# Substitutions in a nanobody directed at a surface-adhesin protein E-like domain

The target was a protein from Nitrosomonadaceae containing a surface-adhesin protein E-like domain, and the sequence used may represent only one domain. Its binding site combined strands bearing aliphatic and aromatic side chains with more polar loops and helical segments.

Target sequence: MRKIVLMILLTLVNSNAVAEWTQVGSKNQETDLTLYVDYETIQKKDDNARMWSLVDFETMQEEKTEPFSAKTHHEYECKNEKIKQLFYSLYNESMGGGTMTYSNSDAHEWASVLHKSQDEVLLKIACGKQI

Starting nanobody: QVQLVESGGGLVQAGGSLRLSCAASGFTVSDYRIYWYRQAPGKEREWVAAIFAFLFMTEYADSVKGRFTISRDNAKNTVYLQMNSLKPEDTAVYYCYVGLKGKYWGQGTQVTVSA

Computed backbone of the complex, before any changes:
Amino acid sequence: MRKIVLMILLTLVNSNAVAEWTQVGSKNQETDLTLYVDYETIQKKDDNARMWSLVDFETMQEEKTEPFSAKTHHEYECKNEKIKQLFYSLYNESMGGGTMTYSNSDAHEWASVLHKSQDEVLLKIACGKQI
Amino acid sequence: QVQLVESGGGLVQAGGSLRLSCAASGFTVSDYRIYWYRQAPGKEREWVAAIFAFLFMTEYADSVKGRFTISRDNAKNTVYLQMNSLKPEDTAVYYCYVGLKGKYWGQGTQVTVSA
Repeated sequence: MRKIVLMILLTLVNSNAVAEWTQVGSKNQETDLTLYVDYETIQKKDDNARMWSLVDFETMQEEKTEPFSAKTHHEYECKNEKIKQLFYSLYNESMGGGTMTYSNSDAHEWASVLHKSQDEVLLKIACGKQI
Repeated sequence: QVQLVESGGGLVQAGGSLRLSCAASGFTVSDYRIYWYRQAPGKEREWVAAIFAFLFMTEYADSVKGRFTISRDNAKNTVYLQMNSLKPEDTAVYYCYVGLKGKYWGQGTQVTVSA
């Protein structure tokens, strides 16, 4: 009984809601990358925000064939326009599909968000600013 | 015009450290995947490390994991390769690379590790 209940609870914990990836920004005309966000993951606290995003790559077979996509979790400082990576996972299929080939949960230092960058698109969305 | 300029190479004893720089112009380094490659004399060019677009995701060749660190300074539009615990087999010309619609290589910087 307790083992069955634990397995059910683990299954429910591992059965997260399907992410709703929404494409954001224009496709970068100089690379074949597509950027998505999950608006339901936006969490705001004081001047900071957190959000999950996804980068979907086109095939890059001739250089290094991995990864095809990445899911990422960032924190943003909205007034100072900074970004900090909290977590990422790499996948061997598009849209976070297939097998996770790598992940990293090490906290990184804050970095500047450059104007006109795709990071700025993400910051504006997470912070609720006009794009 | 897209340009990549490597610097920071030199002669170093085994066990030493060097930091390579790749100064970029004509594009924003945070928007693209940037790579370090190296080529030893008489060998094929091989991938060393990558830093991914939009995010600070990194990936390394097995031969350099735990010794090399790729990083990015967005404000300076520059990518770095911190190389620690250098070995003679790390001796090579090091190149940074970006795959835009064209393929752009820097001119390379020589790293020589003496026994």

All structures and outcomes were computational predictions, with nothing measured experimentally. Residues are numbered sequentially along each chain, without an antibody numbering scheme.

In the starting model, the binder's second complementarity-determining region (CDR2) lay against the target's strands, while CDR1 reached target S117 and Q118, and CDR3 met target E30 and E63. Each design was made from, and compared with, the best one so far, termed the incumbent.

## Design 1: T28->L

The CDR1 substitution T28->L gave a far better predicted binder, which became the incumbent. Threonine had only grazed target loop residues L114 and S117, whereas leucine packed against both. The longer, nonpolar side chain probably filled a gap there.

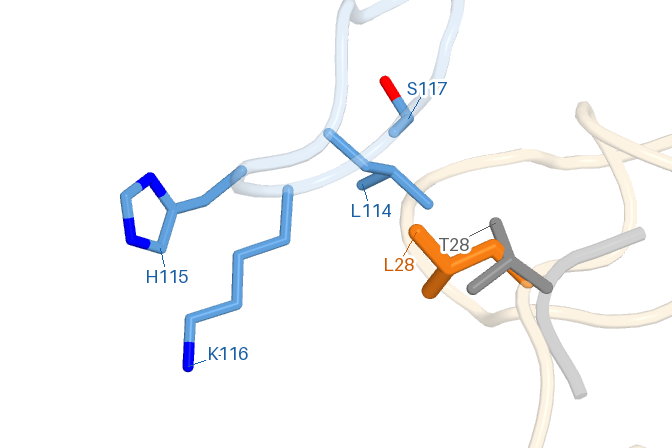
T28->L, with the old side chain in gray, the new one in orange, and target L114, H115, K116 and S117 in blue. Throughout, dashed lines are the polar contacts of just the one model drawn; the description keeps to bonds found in a majority of the models.

## Design 2: M57->Y

With M57->Y in CDR2, the nanobody was a better predicted binder, and the tyrosine was retained. It preserved methionine's contacts with target Y88 and L90 and added Y102, suggesting that a broad ring suited this partly aromatic surface. Elsewhere, binder L28 lost contact with target L114.

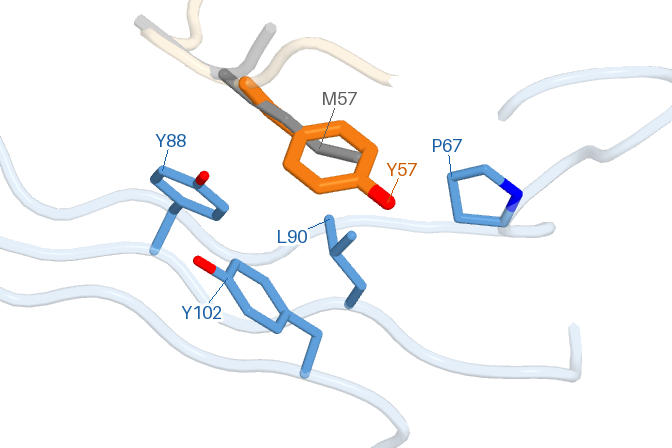
M57->Y beside target P67, Y88, L90 and Y102.

## Design 3: F54->L, F56->S and Y57->S

Combining F54->L, F56->S and Y57->S produced a far poorer predicted binder, which was discarded. No reliable binding arrangement emerged, so new contacts could not be assigned. Removing three CDR2 rings, which had covered target residues including L35, H108 and Y88, plausibly left too little packing surface.

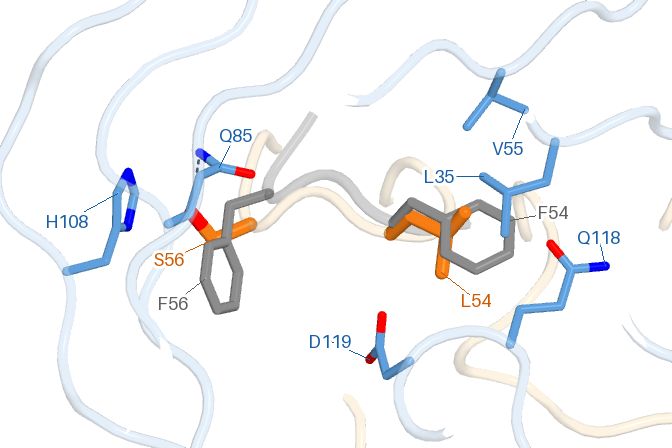
F54->L and F56->S with target L35, V55, Q85, H108, Q118 and D119.

## Design 4: F56->Q, L100->H and K101->N

The design carrying F56->Q, L100->H and K101->N was a poorer predicted binder and was set aside. Glutamine maintained the contacts with target Q85 and H108. In CDR3, however, H100 lost leucine's packing against target E30, and N101 lost a backbone hydrogen bond to the same residue. These losses may have contributed, although no substitution was isolated.

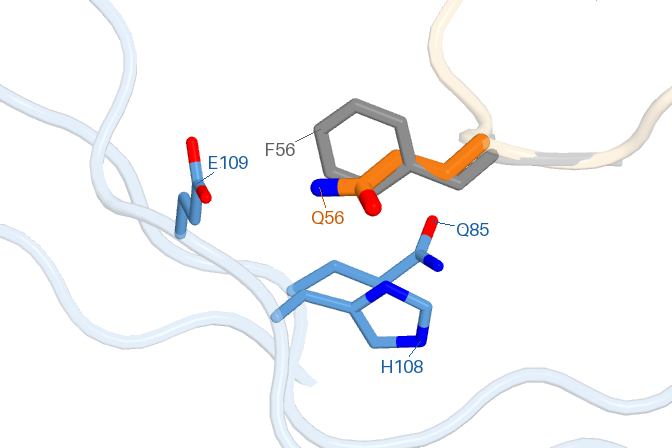
F56->Q near target Q85, H108 and E109.

## Design 5: F54->L, F56->D and G99->R

Together, F54->L, F56->D and G99->R yielded a better predicted binder, and all three were carried forward. Binder L54 kept target V55 and Q118 while exchanging L35 and D119 for L33. Binder D56 replaced aromatic packing with hydrogen bonds to target Y88 and H108. In CDR3, where glycine had made little contact, R99 formed a salt bridge with target E62. The new polar pairings offered a plausible joint explanation.

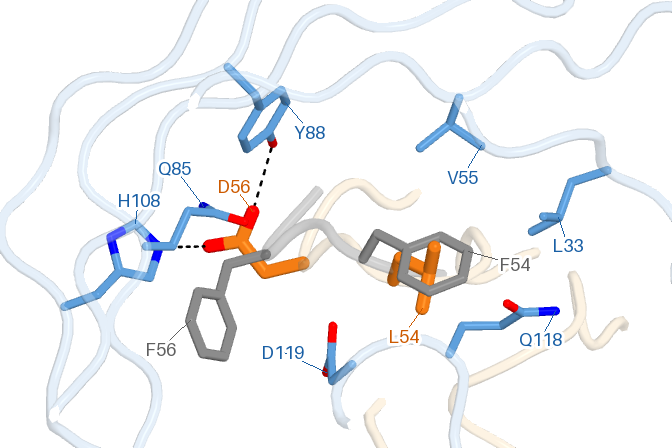
F54->L and F56->D among target L33, V55, Q85, Y88, H108 and Q118.

## Design 6: L55->I, D56->S, Y57->S and T58->S

Substituting L55->I, D56->S, Y57->S and T58->S made a far poorer predicted binder, so the incumbent stood. Binder I55 contacted target T72 instead of Y88, binder S56 lost aspartate's hydrogen bonds, and position 58 remained unengaged. Binder S57 hydrogen-bonded to target Y88 but no longer covered P67, L90 or Y102, a likely part of the cost.

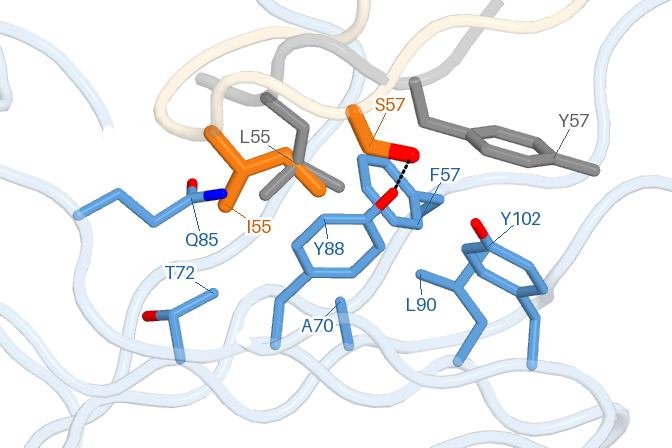
L55->I and Y57->S with target F57, T72, Y88, L90 and Y102.

## Design 7: L28->T, Y57->M, R99->G and K103->R

L28->T, Y57->M, R99->G and K103->R resulted in a far poorer predicted binder and were not kept. The nanobody could not be placed on the target with confidence. Three substitutions undid earlier changes at contacting positions, while binder K103 had lacked a stable partner. Their individual effects could not be separated.

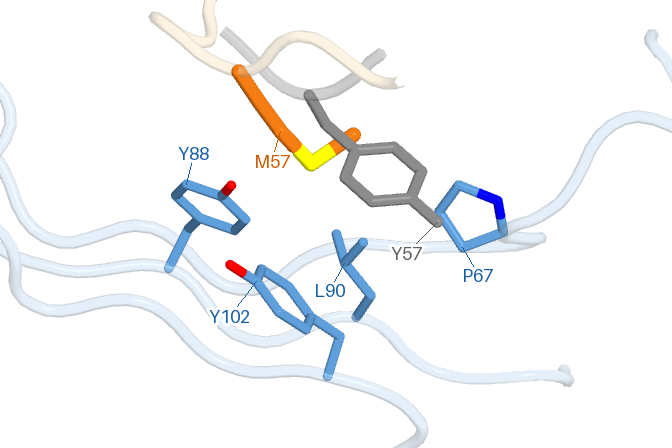
Y57->M alongside target P67, Y88, L90 and Y102.

## Design 8: T58->A

After T58->A, the nanobody was a comparable predicted binder, and the incumbent remained. Neither side chain engaged the target consistently, which probably explained the tolerance. Target E66 lost both a salt bridge to binder R33 and a potentially repulsive approach by binder E59.

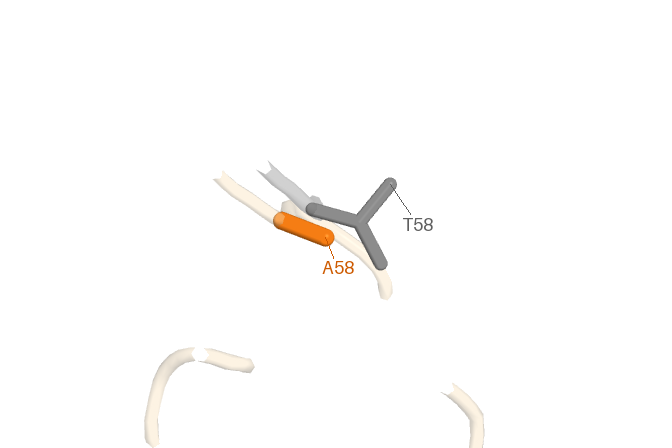
T58->A, with no target residue near enough to be drawn.

## Design 9: K101->R

K101->R left predicted binding essentially unchanged and was not adopted. Arginine preserved the positive charge and rested against target E30, which lysine had only brushed. Binder K103 also gained a salt bridge to target E62, but these additions brought no evident benefit.

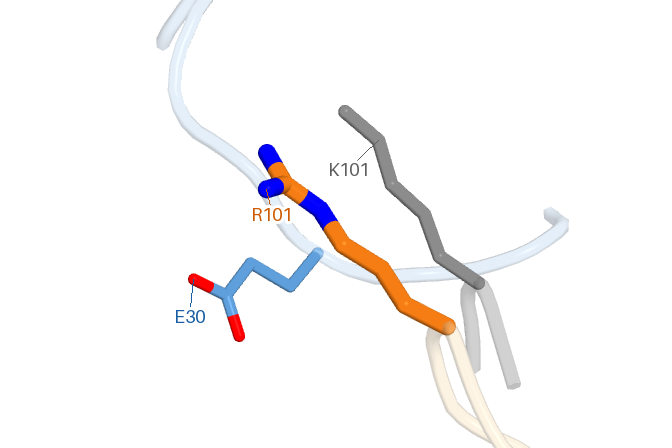
K101->R next to target E30.

## Design 10: L55->I, D56->F and R99->G

The combination of L55->I, D56->F and R99->G was a poorer predicted binder and was dropped. Binder I55 added contact with target T72. Binder F56 packed against target Q85 and H108, but could hydrogen-bond only through its backbone, and G99 forfeited the salt bridge to target E62. The extra packing apparently did not offset the lost polar side chains.

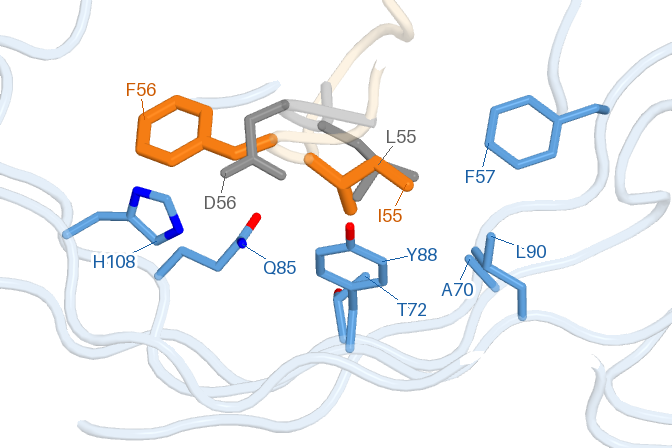
L55->I and D56->F with target T72, Q85, Y88 and H108.

## Design 11: Y57->M

On its own, Y57->M gave a far poorer predicted binder, and tyrosine stayed. Methionine still touched target Y88 and L90 but missed P67 and Y102, while neighbouring binder D56 lost its hydrogen bond to target Y88. As in design 2, the ring's wider coverage appeared to matter.

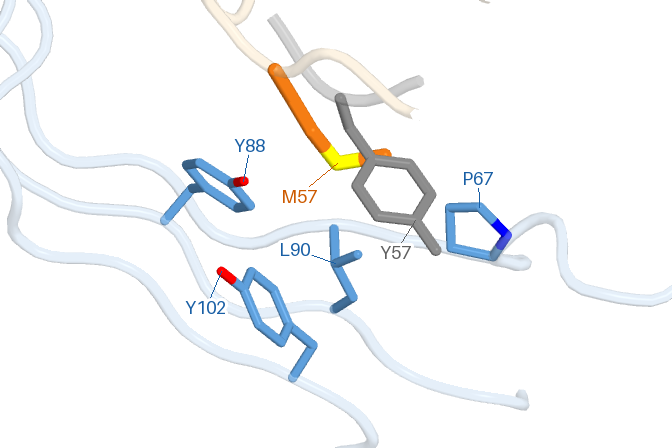
Y57->M with target P67, Y88, L90 and Y102.

## Design 12: F52->A, D56->Y and K101->R

Introducing F52->A, D56->Y and K101->R led to a poorer predicted binder, leaving the incumbent in place. Alanine lost phenylalanine's packing against target F57 and P67, and binder Y57 also lost target P67. Binder Y56 lay against target Q85 and H108 without aspartate's hydrogen bonds. Because K101->R alone had been neutral, the CDR2 substitutions were the likelier cause.

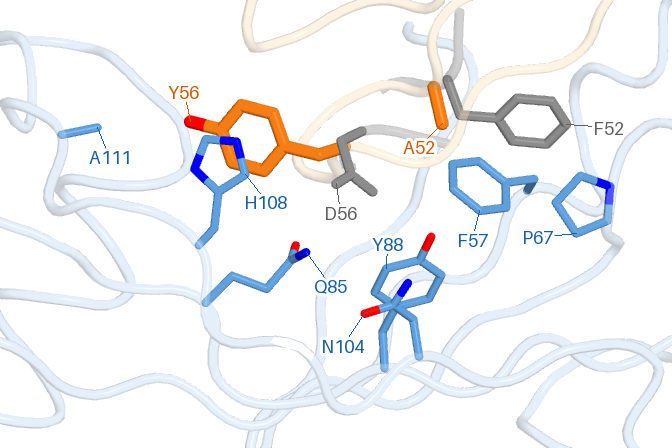
D56->Y and F52->A among target F57, P67, Q85, Y88 and H108.

## Design 13: Y57->S

The single substitution Y57->S made the nanobody a far poorer predicted binder and was rejected. Serine hydrogen-bonded to target Y88, but binder D56 ceased to do so, and tyrosine's contacts with target P67, L90 and Y102 disappeared. A hydroxyl group without the ring seemed insufficient for this largely nonpolar patch.

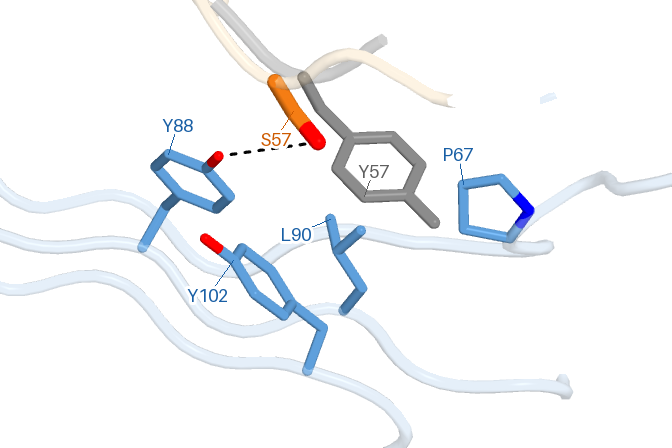
Y57->S beside target P67, Y88, L90 and Y102.

## Design 14: A53->P, L54->Y, L55->V and T58->A

With A53->P, L54->Y, L55->V and T58->A, the design was a better predicted binder and became the incumbent. Proline packed against target L33 and F57, which alanine had scarcely reached. Tyrosine added target L35 and D119 to leucine's contacts, and valine kept target Y88. Binder R33 also lost its salt bridge to target E66 and gained one to D32. Fuller packing and a stiffer loop may have helped, although only T58->A had been tested alone, without effect.

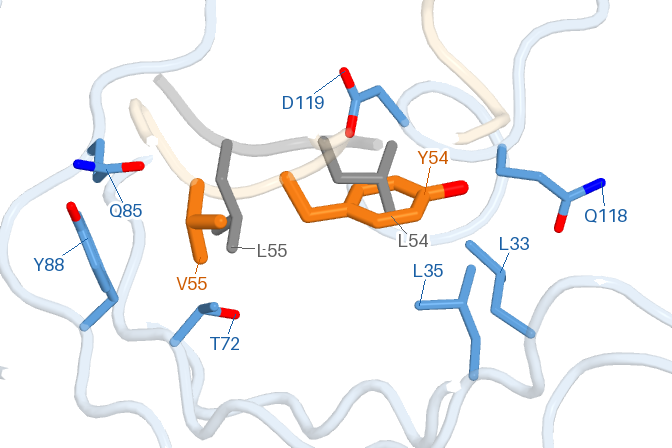
L54->Y and L55->V with target L33, L35, T72, Y88, Q118 and D119.

## Design 15: R33->K, Y57->K and L100->R

R33->K, Y57->K and L100->R together gave a far poorer predicted binder, which was not retained. In CDR1, R33 had formed salt bridges to target D32 and E63 and several hydrogen bonds. Lysine, lacking the branched guanidinium group, kept only the bond to target T65. Binder K57 held only target L90, and R100 remained marginal. Either of the first two substitutions could have accounted for much of the decline.

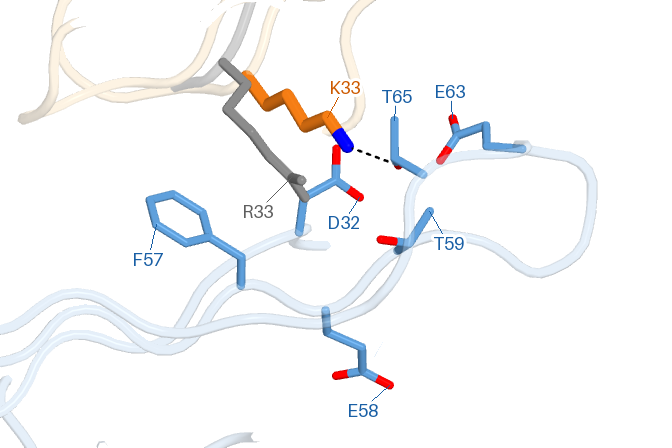
R33->K amid target D32, F57, E58, T59, E63 and T65.

## Design 16: A50->I

The CDR2 substitution A50->I yielded a poorer predicted binder, so alanine was kept. Isoleucine merely exchanged a glancing contact with target T65 for one with E66. Although binder R99 gained a salt bridge to target E58, binder R33 lost hydrogen bonds to target D32, T59 and T65, suggesting that the added bulk disturbed this network.

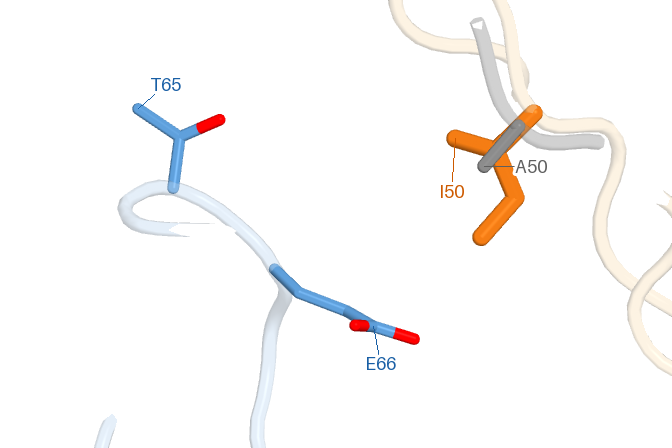
A50->I near target T65 and E66.

## Design 17: Y54->L, D56->W and Y57->M

A design bearing Y54->L, D56->W and Y57->M proved a poorer predicted binder and did not replace the incumbent. Tryptophan spread across target I83, K84, Q85, H108 and A111, but lacked aspartate's hydrogen bond to H108. Leucine lost target D119, and methionine lost target Y102. The indole's broad contact apparently could not make up for the combined losses.

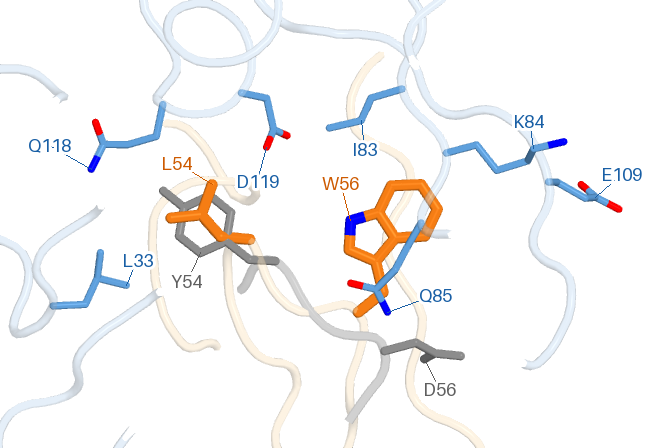
Y54->L and D56->W with target L33, I83, K84, Q85, Q118 and D119.

## Design 18: V55->Y

The binder substitution V55->Y produced a far poorer predicted binder, and valine remained. Tyrosine kept target Y88, added A70 and T72, and hydrogen-bonded to T72. However, binder R33 lost hydrogen bonds to target D32 and T59, and binder Y35 shifted from target T65 to M60. Accommodating the ring may have unsettled the wider interface.

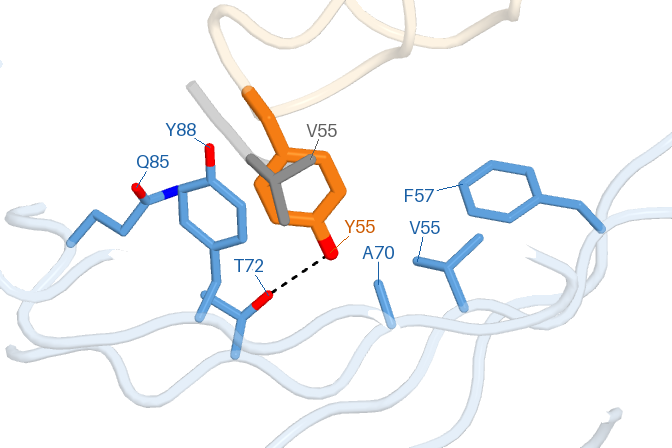
Binder V55->Y among target V55, F57, A70, T72, Q85 and Y88.

## The final design and the target's preferences

Design 14 was the best overall, a far better predicted binder than the starting nanobody, with a confidently modelled interface. It carried T28->L, A53->P, F54->Y, L55->V, F56->D, M57->Y, T58->A and G99->R.

Final sequence: QVQLVESGGGLVQAGGSLRLSCAASGFLVSDYRIYWYRQAPGKEREWVAAIFPYVDYAEYADSVKGRFTISRDNAKNTVYLQMNSLKPEDTAVYYCYVRLKGKYWGQGTQVTVSA

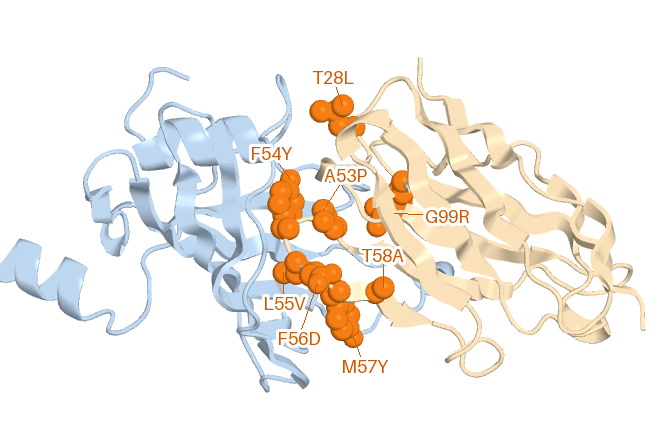
The final complex, with the target in pale blue, the binder in pale orange, and side chains differing from the start as orange spheres.

The predictions most clearly favored two binder residues, each supported by single substitutions: leucine at position 28, against target S117, and tyrosine at position 57, spanning target P67, Y88, L90 and Y102.

Evidence from combined substitutions favored binder F52, P53 and Y54 over the hydrophobic surface around target L33 and F57, a compact aliphatic residue at binder position 55, and aspartate at position 56 to hydrogen-bond with target H108. It also favored binder arginines 33 and 99 facing the acidic region around target D32, E62 and E63.

Alanine at binder position 58 and arginine at 101 were tolerated without benefit. The predictions disfavored replacing the ring at position 57 and adding bulk through isoleucine at 50 or tyrosine at 55, both of which coincided with a loss of hydrogen bonds around binder R33.